Biochemist: The target is a cold shock domain-containing protein from Actinomycetota: MERGVVESFDAEQGWGVITSKALPDGEAAWVHFSAIDGTGFRALTAGDRVEFKFRPANQDGYHYVVTRVRKL

The starting antibody Fv, numbered sequentially along each chain, is: VH: QVELVQSGAEVKKPGESLKISCKGSGYTFTDYNIGWVRQAPGKGLEWMGEIIPLFDITEYSPSFQGQVTISADKSISTAYLQWSSLKASDTAMYYCARLNRGVPALDYWGQGTLVTVSS VL: DIALTQPASVSGSPGQSITISCTGTSSDGRALGPVSWYQQHPGKAPKLMIYEDSNRPSGVSNRFSGSKSGNTASLTISGLQAEDEADYYCSSIDDNTDDVVFGGGTKLTVL

Here is the predicted structure of the unmutated complex.
């Protein structure tokens, strides 16, 4: 798993964005609430520190999608 | 009411192909992952892998990587498990289950599909 | 990688309490994550009984309780009844592989 920070998350739409040094410069990973692992809400909050896995994919102008994410 | 309905039992010969299905209803299909679980006769539960239907991304258990194909058609809320060439050792009950990663747990299970491969 | 170890069988008399153990071991010393428990009657699909160590889904009797201490999870069934006779599996997520891992299963017999 790589480390990242939640840049944004729309709890009503159920998606957001994670930034990380594990991604190329200028890239971020698109995250859907269905990828959230662990206890509590299936939602994230901007500024949350996370561990995550990602794959190359195109979603809403992002070139990476999150396949699993866990709050730290 | 959440429901997973699997295709019917199959009797096959070694070397034949097979694709079995799992249709979800009563929930938003792309909000959860679908996993596949094998149970050989008289044996325990074995994790095969899962699909993330939103992106059509699959994750396989190492024991099943290259042995099966997991896929989905989200337009009809259906996941699939398929073999290109069945072996007698593939004889088992196969379950699909909804994986709720937030819990985590396999919170709803299909009724199972019995696959019999006569050697 | 994690492995979950359960006793092969347990037994109890109607009205008694029994406990089924599930011990996690890992090659890298990682702590056992959240544990779920499944009940499987012969010829039927498994049913989720406990999630996140101790929570019951809606519709599951409060005779079923779960706990975890260290790397050992426990399922306790109180007021044992004939219909509790089934196979029970614990499960957790391997944080390295993201795989679901099952214990070997425990056959509960009600005498």
């Amino acid at each position: 798993m790589e480390r990242g920070v939640v840049e944004s998350f729309d709890a009503e739409q159920g998606w957001g964005v994670i930034t990380s040094k594990a991604l190329p410069d200028g890239e971020a990973a698109w995250v859907h609430f269905s990828a959230i692992d662990g206890t509590g809400f299936r939602a994230l909050t901007a500024g949350d520190r996370v561990e995550f896995k990602f794959r190359p994919a195109n979603q809403d102008g992002y070139h990476y999608v999150v396949t699993r994410v866990r709050k730290l | 009411q959440v429901e997973l309905v699997q295709s019917g039992a199959e009797v096959k010969k070694p070397g034949e192909s097979l694709k079995i299905s799992c249709k979800g209803s009563g929930y938003t299909f792309t909000d959860y992952n679908i996993g596949w679980v094998r149970q050989a006769p008289g044996k325990g539960l074995e994790w095969m892998g899962e699909i993330i239907p939103l992106f059509d991304i699959t994750e396989y258990s190492p024991s099943f990587q290259g042995q099966v194909t997991i896929s989905a058609d989200k337009s009809i809320s259906t996941a699939y498990l398929q073999w290109s060439s069945l072996k007698a050792s593939d004889t088992a009950m196969y379950y699909c289950a909804r994986l709720n990663r937030g819990v985590p747990a396999l919170d709803y299970w299909g009724q199972g599909t019995l696959v019999t491969v006569s050697s | 990688d994690i492995a979950l170890t359960q006793p092969a069988s347990v037994s109890g008399s109607p009205g008694q309490s029994i406990t089924i153990s599930c011990t996690g071991t890992s090659s890298d010393g990682r702590a056992l994550g959240p544990v779920s428990w499944y009940q499987q009657h012969p010829g039927k699909a498994p049913k989720l009984m406990i999630y996140e160590d101790s929570n019951r889904p809606s519709g599951v009797s409060n005779r079923f309780s779960g706990s975890k201490s260290g790397n050992t999870a426990s399922l306790t069934i109180s007021g044992l009844q004939a219909e509790d006779e089934a196979d029970y599996y614990c499960s957790s997520i391997d944080d390295n592989t993201d795989d679901v891992v099952f214990g070997g299963g425990t056959k509960l017999t009600v005498l």

Structural biologist: All structures and binding outcomes here are computed predictions, not measurements.

Biochemist: VH I57 rests against target R55 and T67. What does I57Q do?

Structural biologist: Predicted affinity falls, and no reliable pose emerges. Polar glutamine probably replaces that hydrophobic packing poorly.

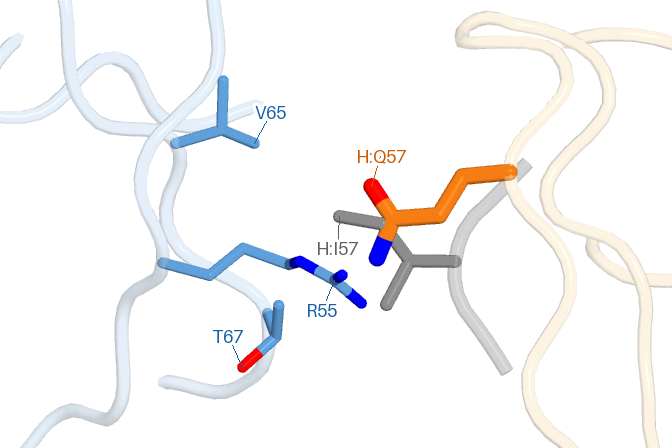
VH I57Q near target R55, V65 and T67, with the old side chain gray, the new orange and target residues blue. Throughout, dashed lines are the polar contacts of just the one model drawn; the text follows the consensus of the predictions, so the two can differ.

Biochemist: VH E59 forms a salt bridge with target R55, as VL D98 does with K53 and R68. What about E59D with D98N?

Structural biologist: The pair is predicted to be damaging, with no dependable pose. Shortening one acid or neutralizing the other could be responsible.

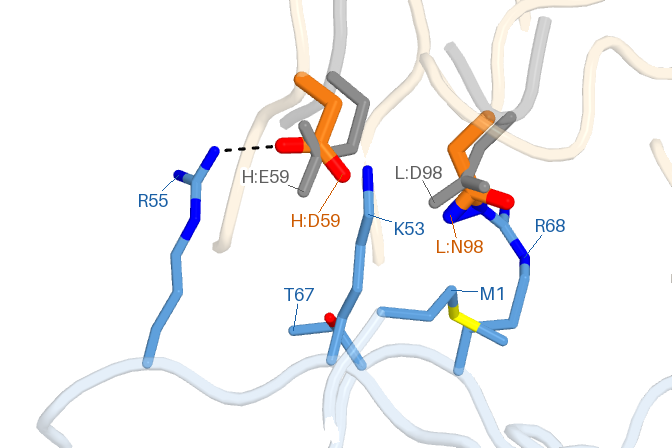
VL D98N and VH E59D near target K53, R55 and R68.

Biochemist: VH P104 grazes target D37, while VL D95 sits near that acid and bridges to target R68 and R70. And P104K with D95K?

Structural biologist: They are predicted to be tolerated, but are not kept. VH K104 meets target D37, perhaps offsetting repulsion between VL K95 and target R70.

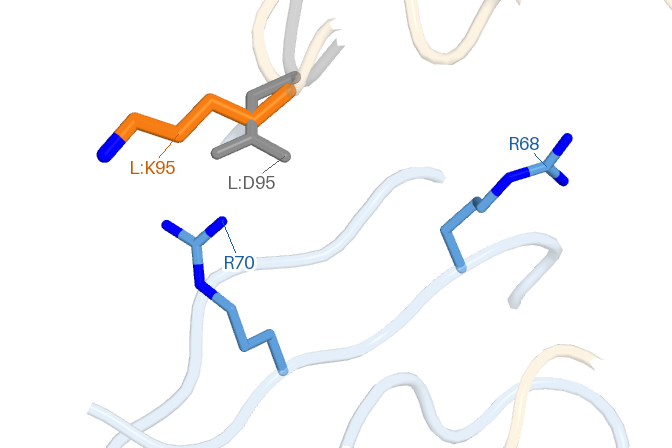
VL D95K beside target R68 and R70.

Biochemist: VH T58 skims target R55. VH R101 pairs with target D37, bonds to G38's backbone and lies near R68. Suppose T58I and R101K accompany VL D95K?

Structural biologist: That variant comes out behind in the prediction. Its pose is uncertain, and no single substitution can be blamed.

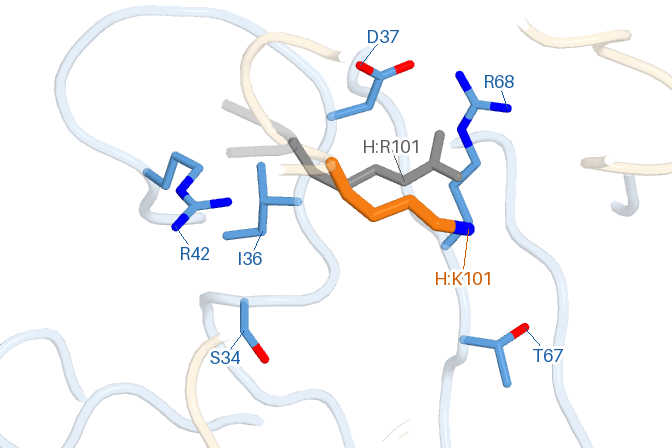
VH R101K near target I36, D37 and R68.

Biochemist: VH Y32 brushes target S34 and R42; VL A31 has no consistent contact. How do Y32F and A31V fare?

Structural biologist: Predicted affinity is about level, so neither is retained. Neither new residue steadily engages the target, although VH G102 gains a backbone hydrogen bond with target T39.

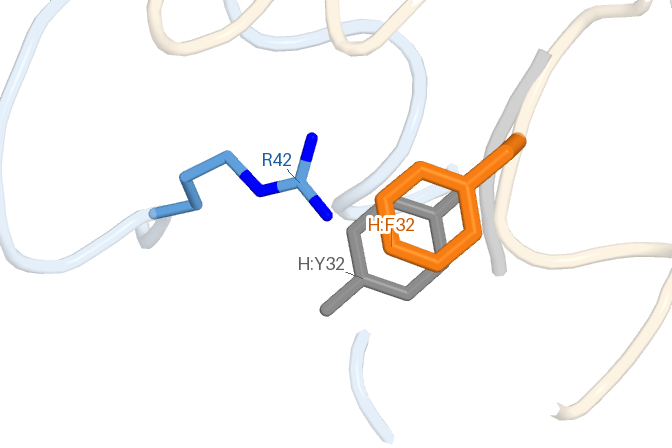
VH Y32F beside target R42.

Biochemist: VH L54 lies against target W30 and H32. What about L54I, plus VH I57P at the contact with target R55 and T67?

Structural biologist: This is expected to be a weaker binder, and it cannot be placed confidently. Altered branching or proline's constrained backbone might disturb CDR-H2.

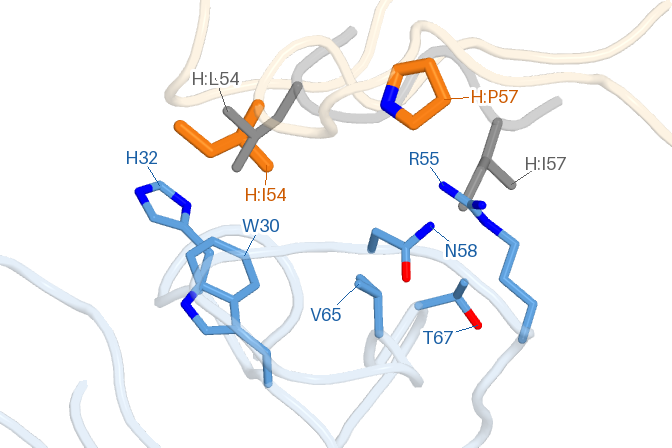
VH L54I and I57P near target W30, H32, R55 and T67.

Biochemist: What if VH E59I alone replaces the acid paired with target R55?

Structural biologist: Predicted affinity rises, and this becomes the working design. VH I59 only grazes target R55, VL E52 gains a hydrogen bond to target T39's backbone, and VH N100 loses its bond to target R42. The salt bridge seems dispensable, but these contacts do not clearly explain the gain.

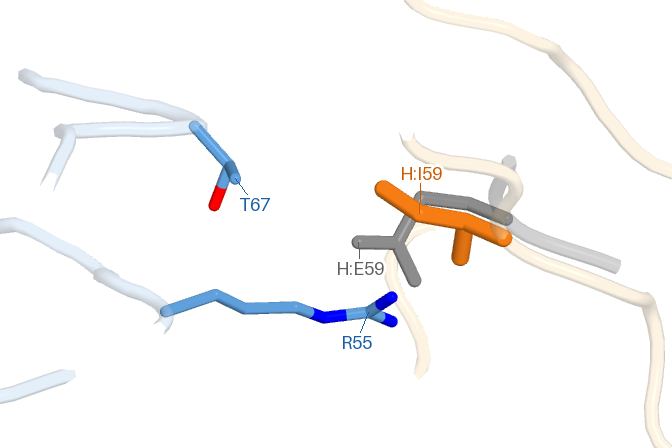
VH E59I near target R55 and T67.

Biochemist: VL D98 still pairs with target K53 and R68. What does D98Y do?

Structural biologist: Predicted affinity falls sharply, leaving no trustworthy pose. A bulky neutral ring probably suits this basic patch much less than a small acid.

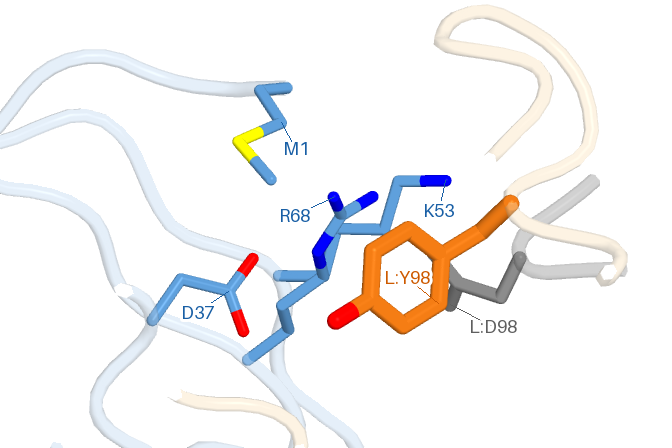
VL D98Y, overlaid on the earlier pose, near target K53 and R68.

Biochemist: VH Y32 now hydrogen-bonds to target R42. How about Y32Q, with VH L54H at the contact with target W30 and H32?

Structural biologist: Together they are predicted to be damaging. The pose is unresolved, though losing leucine's nonpolar packing is a plausible cause.

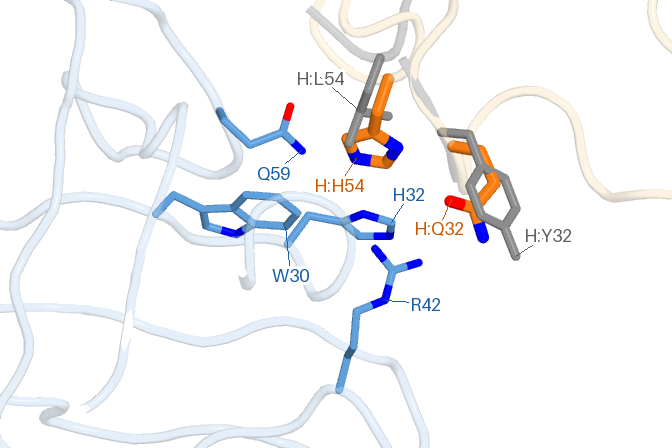
VH L54H and Y32Q near target W30, H32 and R42.

Biochemist: VH F55 nestles against target W30, Q59 and V65, and VL D94 just reaches target R68. And F55M with D94M?

Structural biologist: They come out behind in the prediction. VH M55 keeps target W30 and V65 but loses Q59, while VL M94 makes a backbone hydrogen bond to target R68. VL E52 also loses its bond to target T39. The aromatic ring may fill its site better.

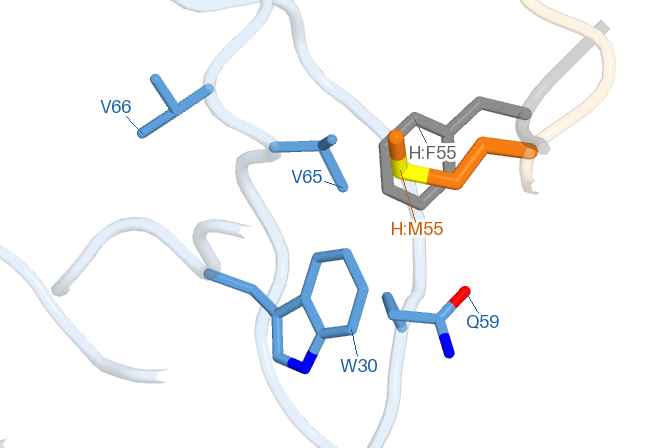
VH F55M against target W30, Q59 and V65.

Biochemist: VH I59 skims target R55, and VH R101 engages target D37, G38 and R68. What follows from I59E with R101N?

Structural biologist: Predicted binding is essentially unchanged, and the working design stands. The bridge to target R55 returns, while VH N101 trades arginine's contacts for a hydrogen bond to target S34's backbone. Arginine appears replaceable here.

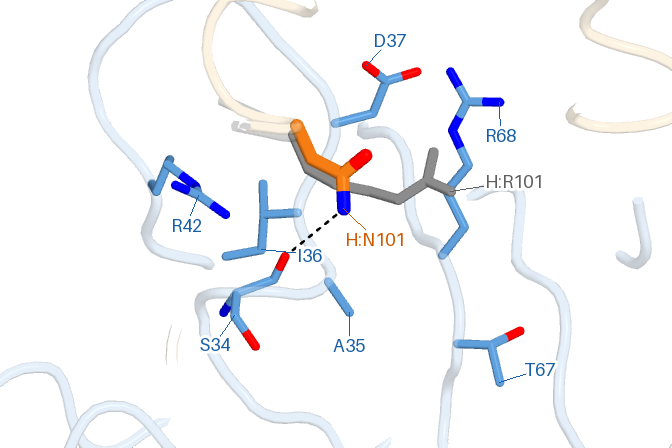
VH R101N near target S34, D37 and R68.

Biochemist: And VH L54D alone, where leucine meets target W30 and H32?

Structural biologist: It is predicted to be severely damaging, with no credible pose. Burying a charge against those rings is probably costly.

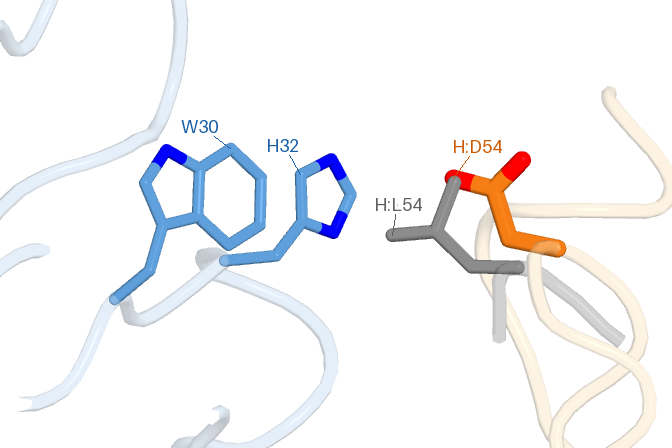
VH L54D, overlaid on the earlier pose, beside target W30 and H32.

Biochemist: VH D31 touches target F33, and VH G102 shares a backbone hydrogen bond with target T39. What about D31F with G102N?

Structural biologist: Predicted affinity rises greatly, and both enter the working design. VH F31 contacts target H32 and F33, though VH L54 slips off W30. VH N102 hydrogen-bonds to target R42 and the backbone of F33 and I36. Its amide offers bonds that glycine cannot, but either substitution could contribute.

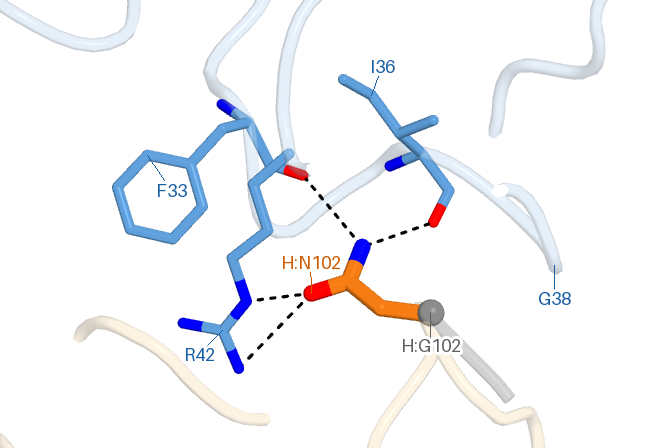
VH G102N among target F33, I36, G38 and R42.

Biochemist: Suppose VH F31D removes that ring from target H32 and F33, while VH R101L replaces the partner of target D37?

Structural biologist: The variant comes out ahead in the prediction, and both carry forward. VH D31 touches target F33; VH L101 rests on target A35 and keeps the backbone bond to G38. Less repulsion from target R68 may help. The phenylalanine seems unnecessary, which suggests VH N102 matters in the previous gain.

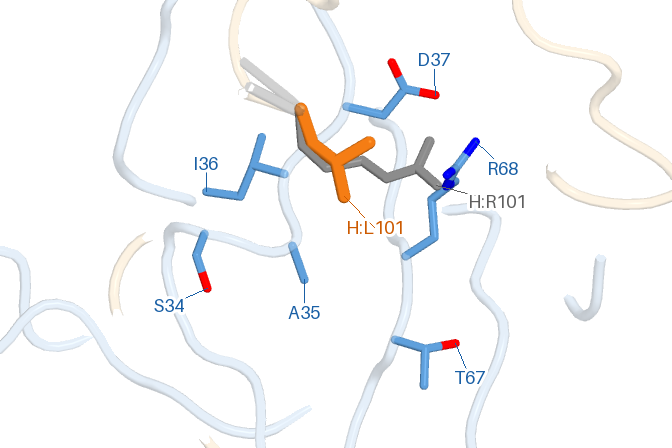
VH R101L near target A35, D37 and R68.

Biochemist: VL E52 bonds to target T39, VL N96 to target K53, and VH L54 again touches target W30 and H32. What of E52A, N96W and L54D together?

Structural biologist: This is expected to be a far weaker binder, without a settled pose. VH L54D could account for that alone, so the others cannot be judged.

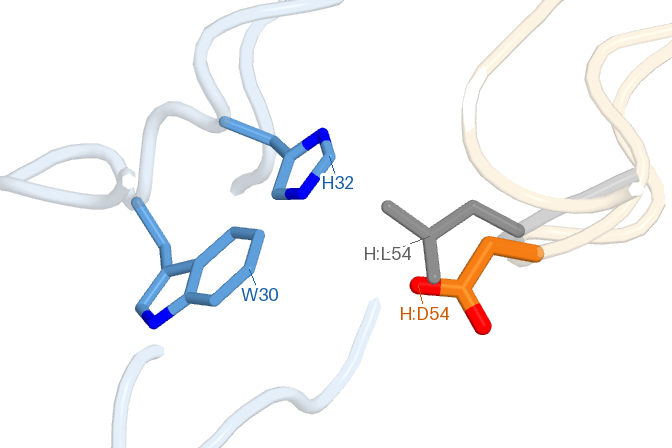
VH L54D, superimposed on the earlier pose, near target W30 and H32.

Biochemist: How about VH L54S at those same rings, with VL D98E lengthening the acid paired with target K53 and R68?

Structural biologist: Predicted affinity falls steeply, and the binder shifts. VH S54 hydrogen-bonds to target N58, VL E98 switches to target R55, and CDR-H3 loses backbone bonds to target I36 and G38. The new contacts apparently cannot replace the original fit.

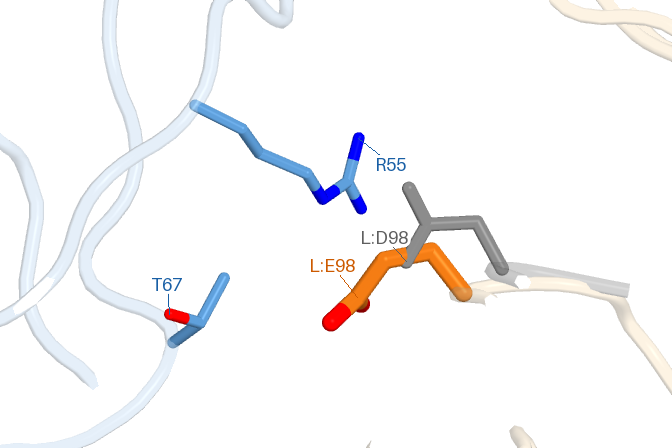
VL D98E near target R55 and T67, with the old binder overlaid on the new pose.

Biochemist: VH D31 touches target F33, VH L101 meets target A35 and G38, and VH P104 brushes target D37 and G38. What do D31N, L101R and P104T do?

Structural biologist: They are predicted to be advantageous and are kept. VH N31 retains target F33, and VH T104 grazes target G38. VH R101 keeps leucine's contacts, regains the bridge to target D37 and leans on R68 despite their like charges. Threonine may relax the loop to suit arginine, but no substitution is isolated.

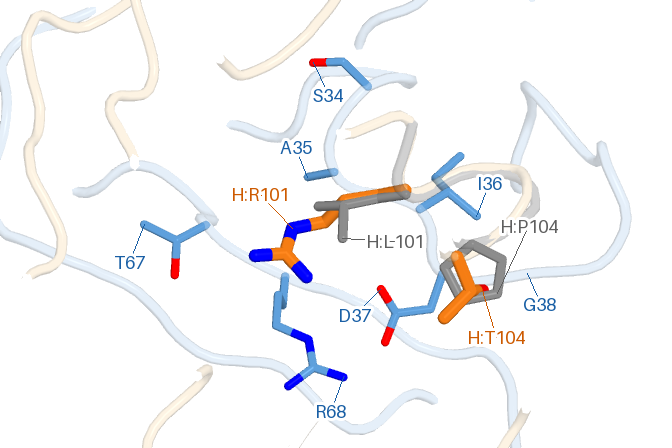
VH L101R and P104T near target A35, D37, G38 and R68.

Biochemist: Which design is best overall?

Structural biologist: That last one, carrying VH D31N, E59I, G102N and P104T, is predicted to bind far better than the start: VH: QVELVQSGAEVKKPGESLKISCKGSGYTFTNYNIGWVRQAPGKGLEWMGEIIPLFDITIYSPSFQGQVTISADKSISTAYLQWSSLKASDTAMYYCARLNRNVTALDYWGQGTLVTVSS VL: DIALTQPASVSGSPGQSITISCTGTSSDGRALGPVSWYQQHPGKAPKLMIYEDSNRPSGVSNRFSGSKSGNTASLTISGLQAEDEADYYCSSIDDNTDDVVFGGGTKLTVL

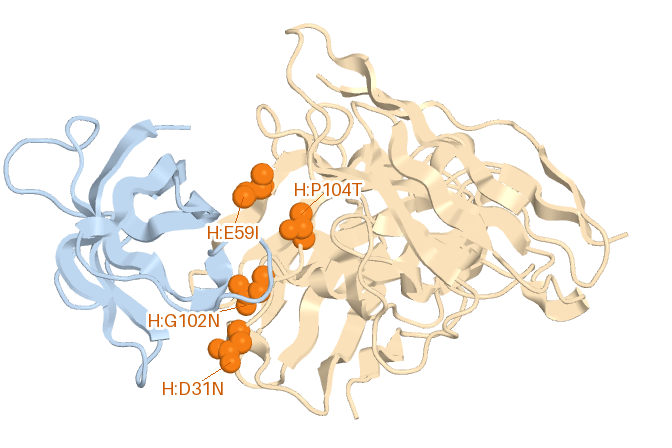
The final complex, with the target pale blue, the binder pale orange and side chains that differ from the start as orange spheres.

Biochemist: What does this target want from a binder?

Structural biologist: The predictions favor a hydrophobic CDR-H2: leucine at VH 54 against target W30 and H32, phenylalanine at VH 55 against target W30, Q59 and V65, and isoleucines at VH 57 and 59 near target R55. They also favor aspartate at VL 98, facing target K53 and R68.

In CDR-H3, the combined substitutions point to asparagine at VH 102, bonding to the target backbone around F33 and I36. VH 101 is more permissive, with arginine or leucine holding the backbone bond to target G38.

The clearest things to avoid are an acid at VH 54, a bulky neutral ring at VL 98 and glutamine at VH 57. Every variant that alters any of those positions comes out behind in the prediction.